How can a binder cover greasy side chains without stranding the polar groups among them? That is the problem posed by this DUF2007 domain-containing protein from Gammaproteobacteria, whose largely helical site mixes leucine, isoleucine and methionine with glutamine and glutamate. The binder is a nanobody, and both chains are numbered sequentially. All structures and binding effects here come from a predictive model, not from experiments.

The target: MKPVYHPQNTIEAHLIRGMLAQQGIECVIQGEYLQGGLGELPMAGTLAVLVSENTFDSAREIIASYEQSLLA

The starting nanobody: QVQLQESGGGLVQAGGSLRLSCAASERLSGIVFDGWFRQGPGKEREFAAAIMGRNGIAYYADSVKGRFTISRDNDKNTVYLQMNSLKPDDTAVYYCAAMVRRPDEDSGTLKLDVYWGQGTQVTVSS

Computed backbone of the complex, before any changes:
């Protein structure tokens, strides 16, 4: 498993998961349980989206498109 | 501040349909996406659906794909979740959320602010 993105919050993390899942890419959100669960506490700087090594390049392509949409 | 308010929850029999609405108290600019999350009894809050603010592309969790449809009416500042073919496993509190971008000139990065609704109960009986 390799980190492919570091979300700013759990909402962004789950959006990324949904985007990847729609393309058949499974992922793990690391760090969302450090302070008592999803959505109850801020997850400052510890969130990561992890994918398998064989899906990393495909996942990065999807995420790069998303990142460009943030900059517009 | 901006407030999100869900409506349309309730009790429905399995196989039935509900339409949830999420109204914002004021227009939000810079929306990255609007989304729906849900929390079932004894479970953690999980992603259900999202619609991107810029291109309108929708994303769904596998558990709801094909049964739920998210949409947005920009004129009414409202996001909808059409839920069809409901199952008892869909029983949850449904929360809407909006994520908006905010440029942070101090750090040179783009900050993402999140607004949550208070939740609406959906109960699907067999």
């Amino acid at each position: 498993m390799k980190p492919v993105y570091h979300p700013q919050n759990t909402i962004e993390a789950h959006l990324i998961r949904g985007m990847l899942a729609q393309q058949g890419i499974e992922c793990v959100i690391q760090g969302e349980y450090l302070q008592g669960g999803l959505g109850e506490l801020p997850m400052a700087g510890t969130l990561a989206v992890l994918v398998s090594e064989n899906t990393f390049d495909s996942a990065r392509e999807i995420i790069a498109s998303y990142e460009q949409s943030l900059l517009a | 501040q901006v407030q999100l308010q869900e409506s349309g929850g309730g009790l429905v029999q399995a196989g039935g349909s509900l339409r949830l609405s999420c109204a914002a108290s004021e227009r939000l600019s810079g929306i990255v996406f609007d989304g729906w999350f849900r929390q079932g009894p004894g479970k953690e809050r999980e992603f259900a659906a999202a619609i991107m603010g810029r291109n309108g592309i929708a994303y769904y969790a596998d558990s709801v794909k094909g049964r739920f449809t998210i949409s947005r009416d920009n004129d009414k500042n409202t996001v909808y979740l059409q839920m069809n073919s409901l199952k008892p496993d869909d029983t949850a509190v449904y929360y809407c959320a909006a994520m908006v971008r905010r440029p942070d000139e101090d750090s040179g990065t783009l900050k993402l602010d999140v607004y949550w609704g208070q939740g609406t109960q959906v109960t699907v009986s067999s």

Each variant is built on the best design so far, the incumbent, and compared with it. Swapped residues always belong to the binder.

## Positions 50, 59 and 110

Is the variant with Ala50 to Ser, Tyr59 to Lys and Leu110 to Phe going to bind worse? Yes, the prediction is worse. In the incumbent's CDR2 loop, Ala50 grazes target Leu15 and Tyr59 rests on target Met19 and Gln22. In CDR3, Leu110 lies against target Leu70 and hydrogen-bonds through its backbone to target Gln8. The variant has no reliable pose, so its contacts cannot identify a culprit.

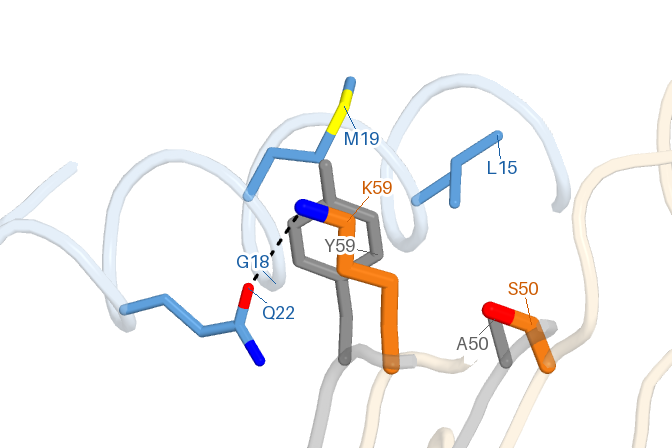
Tyr59 to Lys and Ala50 to Ser near target Leu15, Gly18, Met19 and Gln22, with old side chains gray, new ones orange and the target blue. In every panel, a dashed line is a polar contact in that particular model; the text follows the consensus of the predictions, so the two can differ.

## Positions 32, 101 and 110

Would Val32 to Ile, Arg101 to Lys and Leu110 to Pro disrupt binding? No, predicted binding looks undisturbed. Lys101 hydrogen-bonds to the target backbone at Leu70 and Ala72, and Pro110 keeps leucine's contacts. However, Ile32 in CDR1 loses target Tyr66, and backbone bonds from binder Ala58 and Tyr60 to target Gln22 disappear. Gains and losses may cancel, and the incumbent stays.

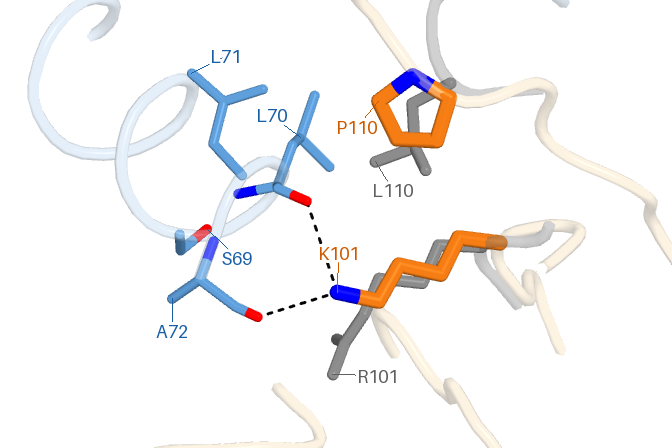
Arg101 to Lys and Leu110 to Pro beside target Ser69 through Ala72.

## Positions 50, 99 and 114

With Ala50 to Leu, Met99 to Glu and Val114 to Ile, would you expect a stronger or weaker binder? Weaker, the model says, and it finds no dependable pose. Met99 lies against target Glu12, and Val114 against target Ile11. A glutamate at 99 could repel Glu12, though either enlarged side chain might also crowd the interface.

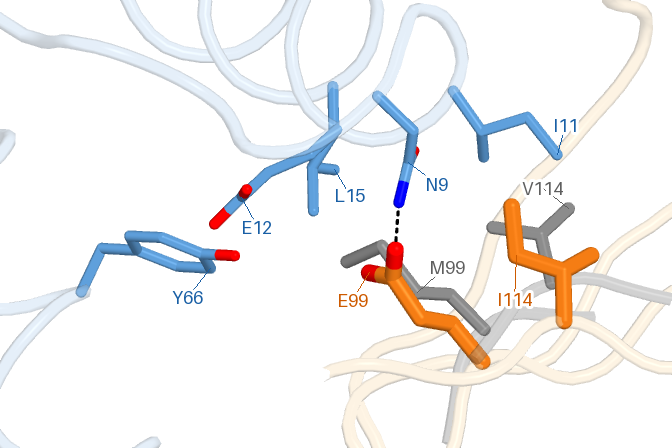
Met99 to Glu and Val114 to Ile near target Ile11, Glu12 and Leu15.

## Positions 52 and 54

Is the variant with Met52 to Leu and Arg54 to Tyr a stronger binder? No, it is predicted to bind about as well, and is not kept. Leu52 retains target Leu15 but loses methionine's reach to Met19 and Tyr66. Tyr54 retains target Ser69 but loses Ala72. These CDR2 contacts seem dispensable here.

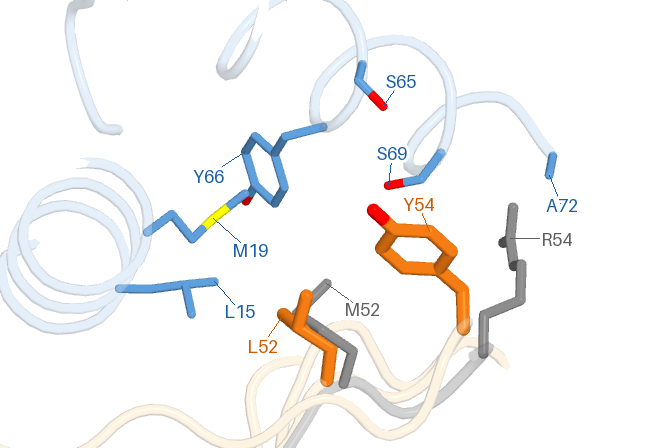
Met52 to Leu and Arg54 to Tyr near target Leu15, Met19, Tyr66 and Ser69.

## Positions 32, 59 and 112

What do Val32 to Glu, Tyr59 to Ile and Leu112 to His do to binding? They impair it in the model, leaving the pose uncertain. Val32 normally covers target Tyr66 and Leu70, where a charge could be costly to bury. Leu112 fits against target Gln8 and Glu12 and bonds to Gln8 through its backbone, a fit that a polar ring might upset.

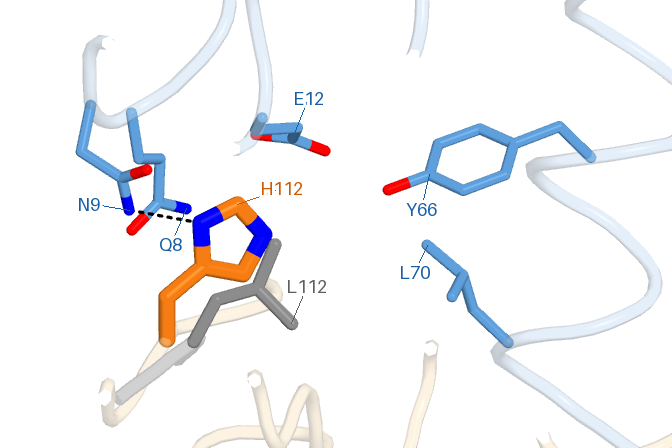
Leu112 to His near target Gln8, Glu12 and Leu70.

## Positions 97, 101 and 110

Do Ala97 to Ser, Arg101 to Gly and Leu110 to Lys push affinity up or down? Neither direction, the prediction suggests, so the incumbent stays. Ser97 just brushes target Ile11, and Gly101 gives up arginine's slight contacts. Lys110 keeps the Gln8 bond and the Leu70 packing, and adds a backbone bond with target Leu70. Backbone bonding may explain why such different side chains can serve at 110.

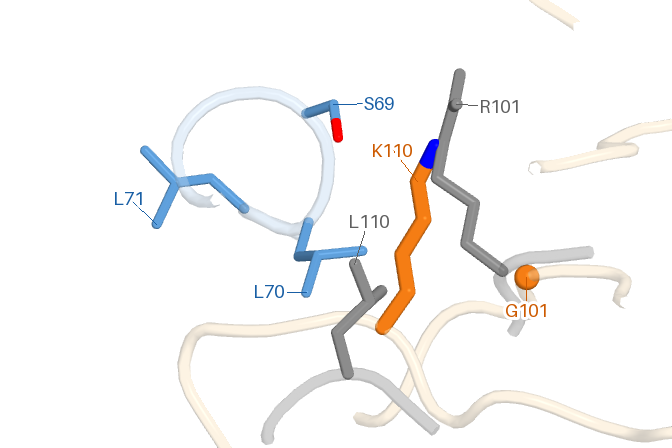
Leu110 to Lys and Arg101 to Gly beside target Ser69, Leu70 and Leu71.

## Positions 58, 101 and 110

Will Ala58 to Gln, Arg101 to Trp and Leu110 to Met make binding worse? Yes, it is predicted to worsen, and no trustworthy pose emerges. Ala58 bonds to target Gln22 through its backbone, while Arg101 only skims target Ser69 and Leu70. Extra bulk at either position is a possible cause.

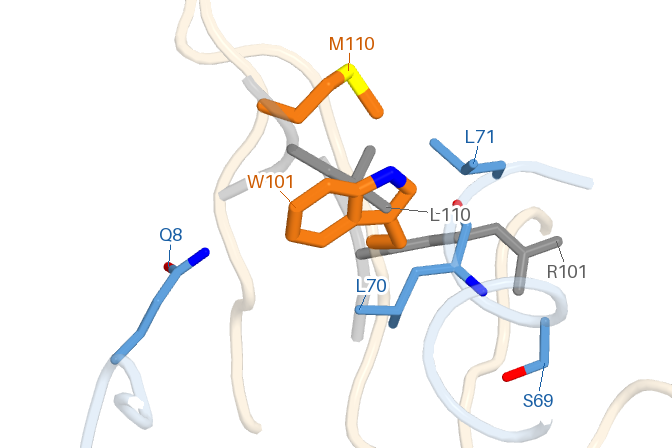
Arg101 to Trp and Leu110 to Met near target Gln8, Ser69 and Leu70.

## Positions 59 and 112

Would Tyr59 to Phe and Leu112 to Ile disrupt binding? Yes, modelled binding is disrupted, with no settled pose. One swap removes a hydroxyl from the ring lying on target Met19 and Gln22. The other moves a branch nearer the backbone that bonds to target Gln8. Shape may matter at 112, but the swaps cannot be separated.

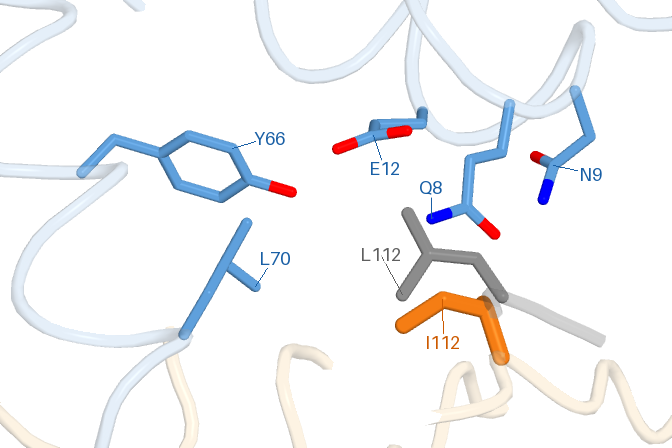
Leu112 to Ile near target Gln8, Glu12 and Leu70.

## Positions 33, 59 and 110

Would you call the variant with Phe33 to Leu, Tyr59 to Arg and Leu110 to Asn stronger or weaker? Weaker, by prediction, and its placement is unclear. Phe33 in CDR1 covers target Ile11 and Leu15, and leucine offers less surface. The other swaps put polar groups where the binder meets target Met19 and Leu70, so all three could erode nonpolar packing.

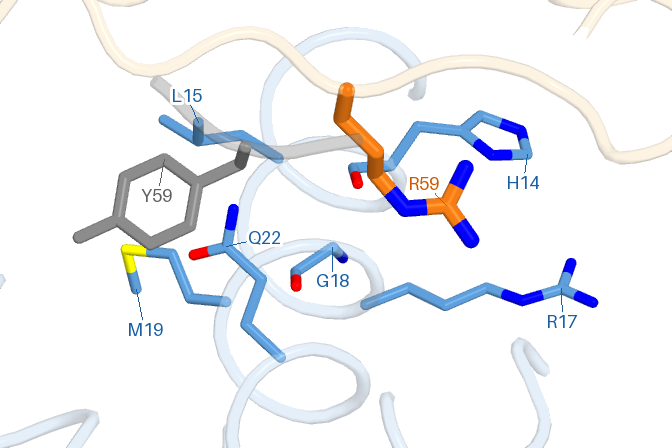
Tyr59 to Arg near target Leu15, Arg17, Met19 and Gln22.

## Positions 54, 101 and 110

Do Arg54 to Asp, Arg101 to Lys and Leu110 to Phe give a stronger binder? No, predicted binding is about equal, and the starting design remains the incumbent. Asp54 hardly reaches target Ser69. Phe110 keeps target Leu70 but loses the Gln8 bond, while Lys101 again bonds to the target backbone at Leu70 and Ala72, perhaps compensating.

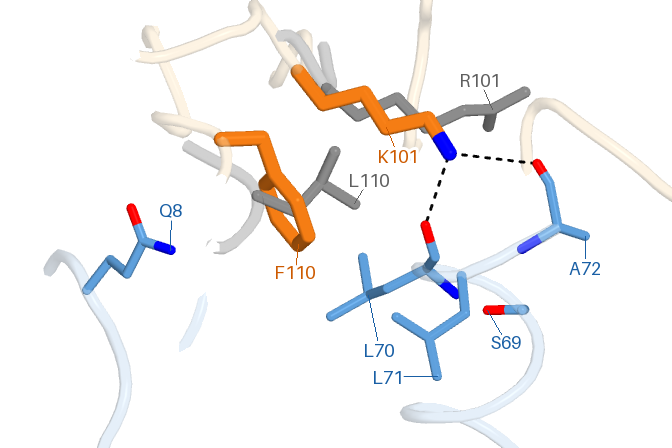
Arg101 to Lys and Leu110 to Phe near target Gln8, Leu70 and Ala72.

## Positions 58, 97 and 112

How do Ala58 to Leu, Ala97 to Leu and Leu112 to Asn affect binding? They are predicted to impair it, and no convincing pose remains. Asparagine replaces the hydrocarbon lying against target Gln8 and Glu12. The new leucines add bulk near target Gln22 and at 97, which has no steady target contact. Any of these could be responsible.

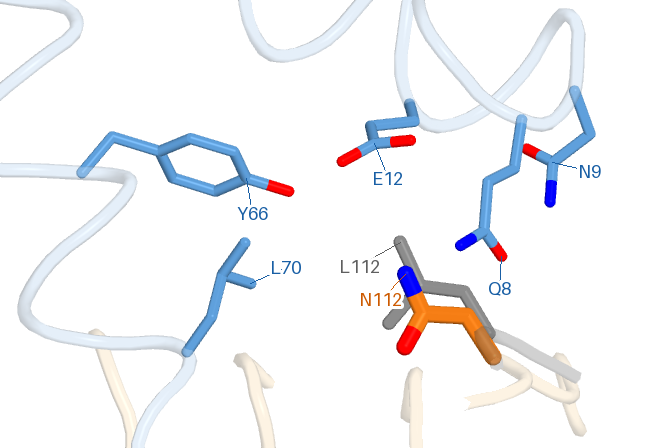
Leu112 to Asn near target Gln8, Asn9 and Glu12.

## Positions 59, 103 and 111

Do Tyr59 to Ile, Pro103 to Arg and Lys111 to Val move affinity up or down? Up, in the model, and this variant becomes the incumbent. Ile59 keeps target Met19 and Gln22 and adds Gly18, where the lack of a side chain may let it nestle against the helix. Arg103 and Val111 only graze target Leu71 and Gln8 respectively, while binder Arg101 gains a bond to the target's Leu70 backbone.

No single swap can take the credit. Ile59 also appears in an earlier, weaker variant, whose trouble may therefore lie with Glu32 or His112.

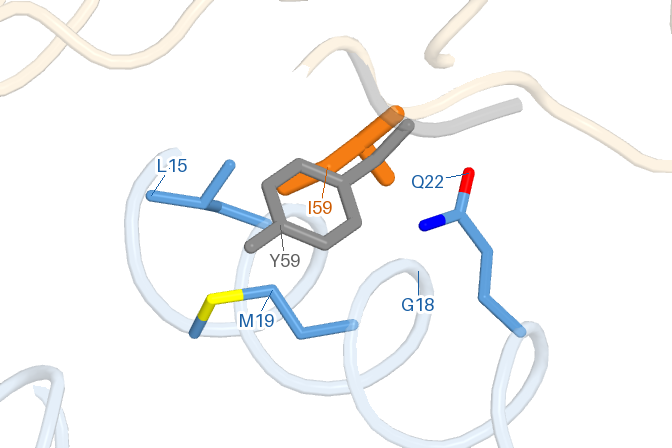
Tyr59 to Ile beside target Leu15, Gly18, Met19 and Gln22.

## Positions 58 and 99

Is the variant with Ala58 to Thr and Met99 to Val going to bind worse? No, better by prediction, and both swaps are carried forward. Thr58 restores the backbone bond to target Gln22, which has lapsed in the incumbent. Val99 leaves target Glu12 and brushes Ile11, and binder Ile59 now reaches target Leu15. A shorter side chain at 99 may let the surfaces settle together.

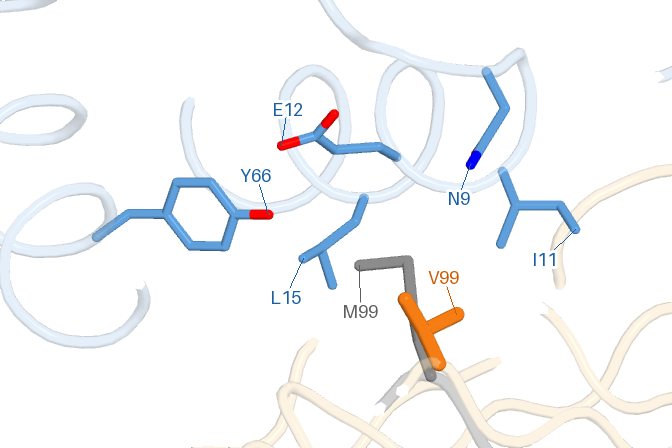
Met99 to Val near target Ile11, Glu12 and Leu15.

## Positions 29, 34 and 54

Would Ser29 to Arg, Asp34 to Thr and Arg54 to Gly disrupt binding? No, they enhance predicted binding, giving a new incumbent. None of the new residues steadily touches the target, and Arg54's light contact with target Ser69 is gone. Elsewhere, binder Val99 settles onto target Ile11, Leu112 reaches target Leu70, and Arg101 adds a bond to the target's Ala72 backbone. The effect looks indirect, perhaps through loop shape.

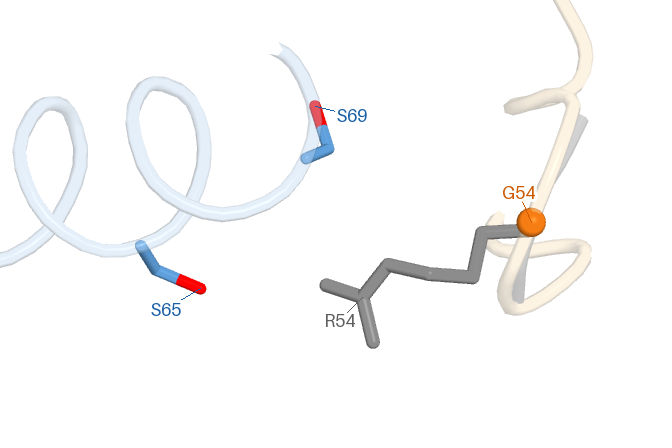
Arg54 to Gly near target Ser65 and Ser69.

## Positions 33, 99 and 110

If Phe33 to Gln, Val99 to Ile and Leu110 to Trp are made, is the binder stronger or weaker? Much weaker, the model predicts, with no credible pose. Phe33 now spans target Ile11, Glu12 and Leu15, and a polar amide is probably a poor substitute. The larger residues at 99 and 110 could also crowd target Ile11 and Leu70.

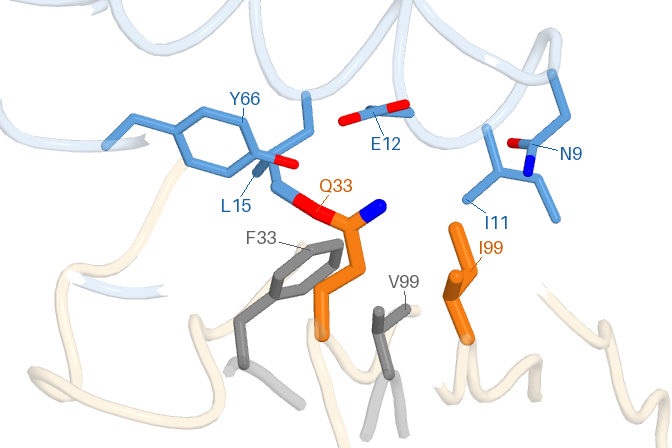
Phe33 to Gln and Val99 to Ile near target Ile11, Glu12 and Leu15.

## Positions 33, 59 and 112

Is the variant with Phe33 to Gln, Ile59 to Tyr and Leu112 to Asn a stronger binder? No, it is predicted to be far weaker, and cannot be placed reliably. It removes hydrocarbon from both the target's Ile11 and Leu15 patch and the area around Gln8 and Leu70, while undoing isoleucine's fit at Gly18. Suspicion of Gln33 grows, though it is never tested alone.

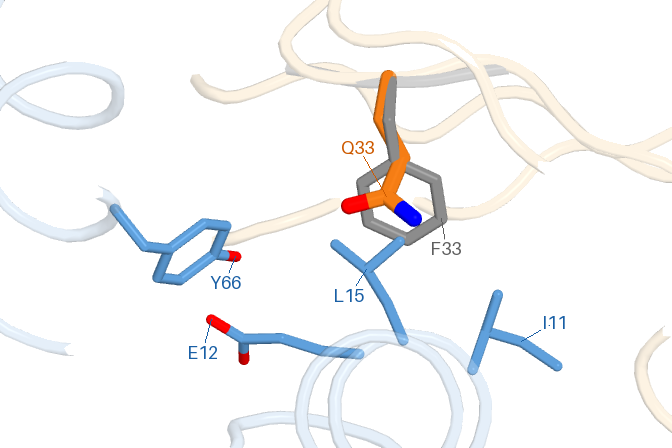
Phe33 to Gln, laid onto the earlier design's pose, near target Ile11, Glu12, Leu15 and Tyr66.

## Positions 32, 101 and 112

What becomes of binding with Val32 to Ala, Arg101 to Tyr and Leu112 to Ile? It is severely impaired in the model, and the pose is unresolved. All three original residues touch target Leu70. Alanine offers less cover, tyrosine is unlikely to reproduce arginine's hydrogen bonds, and isoleucine branches differently, so the damage may be cumulative.

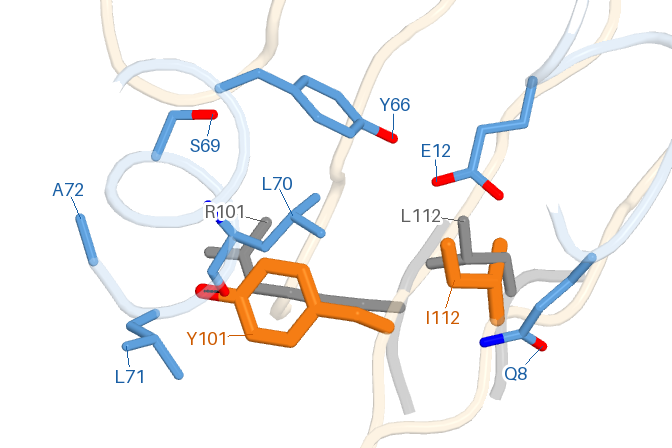
Leu112 to Ile and Arg101 to Tyr near target Gln8, Tyr66, Leu70 and Ala72.

## Positions 59, 111 and 112

Which way do Ile59 to Thr, Val111 to Ile and Leu112 to Met push affinity? Sharply down, by prediction. Ile111 and Met112 keep their predecessors' contacts, but Thr59 trades target Gly18, Met19 and Gln22 for Leu15. Binder Tyr60 loses its bond to target Gln22, and Val32 leaves target Tyr66. Despite new contacts elsewhere, the smaller, more polar threonine may unseat this side of the interface.

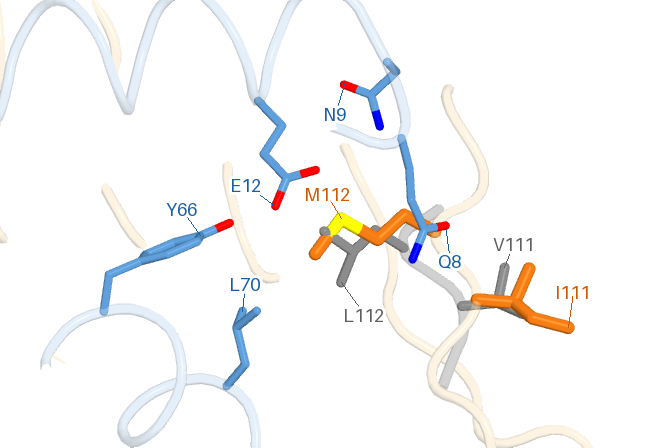
Leu112 to Met and Val111 to Ile near target Gln8, Glu12 and Leu70.

## Positions 58 and 101

Will the variant with Thr58 to Ser and Arg101 to Leu bind worse? Yes, worse in the prediction. Serine only skims target Gln22, as threonine now does. Leu101 still touches target Leu70, but its side chain cannot donate hydrogen bonds to the backbone there or at Ala72. Binder Leu110 and Leu112 also lose Leu70. Arginine seems to have become an anchor, although glycine is tolerated earlier, before those bonds form.

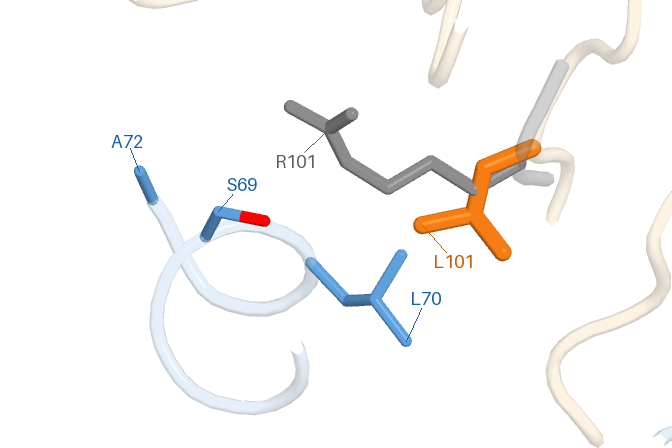
Arg101 to Leu beside target Ser69, Leu70 and Ala72.

## What this target wants

The best design comes from the variant at positions 29, 34 and 54, and carries Arg29, Thr34, Gly54, Thr58, Ile59, Val99, Arg103 and Val111. It is predicted to bind far better than the start, with moderate confidence in its interface.

Its sequence: QVQLQESGGGLVQAGGSLRLSCAASERLRGIVFTGWFRQGPGKEREFAAAIMGGNGITIYADSVKGRFTISRDNDKNTVYLQMNSLKPDDTAVYYCAAVVRRRDEDSGTLVLDVYWGQGTQVTVSS

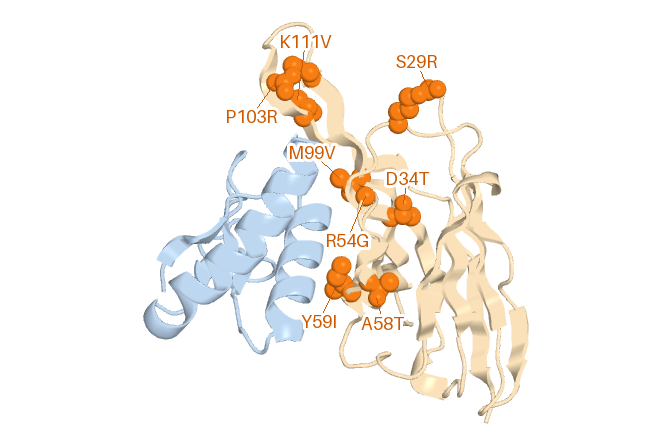
The whole final complex, with the target pale blue, the binder pale orange and side chains that differ from the start as orange spheres.

The predictions favor nonpolar cover for target Ile11, supplied by binder Phe33, Phe37, Val99, Val114 and Trp116, with Phe33 extending to Leu15. They favor a branched hydrocarbon, Ile59, against target Gly18, Met19 and Gln22, next to Tyr60's backbone bond to Gln22.

Near the target's C-terminus, binder Val32 and Met52 cover Tyr66, and a long hydrogen-bond donor, Arg101, engages the backbone of Leu70 and Ala72. Binder Leu110 and Leu112 join target Leu70 to Gln8 through packing and backbone bonds. Position 110 accepts several side chains and 54 needs none, whereas every variant that replaces Leu112 or Phe33 fares worse.

Because the swaps come in groups, the cautions are inferences. The predictions favor keeping Phe33 and Leu112, avoiding polar or charged residues at 32 and 59, keeping acid at 99 away from target Glu12, and preserving a side chain at 101 that can bond to the target's backbone.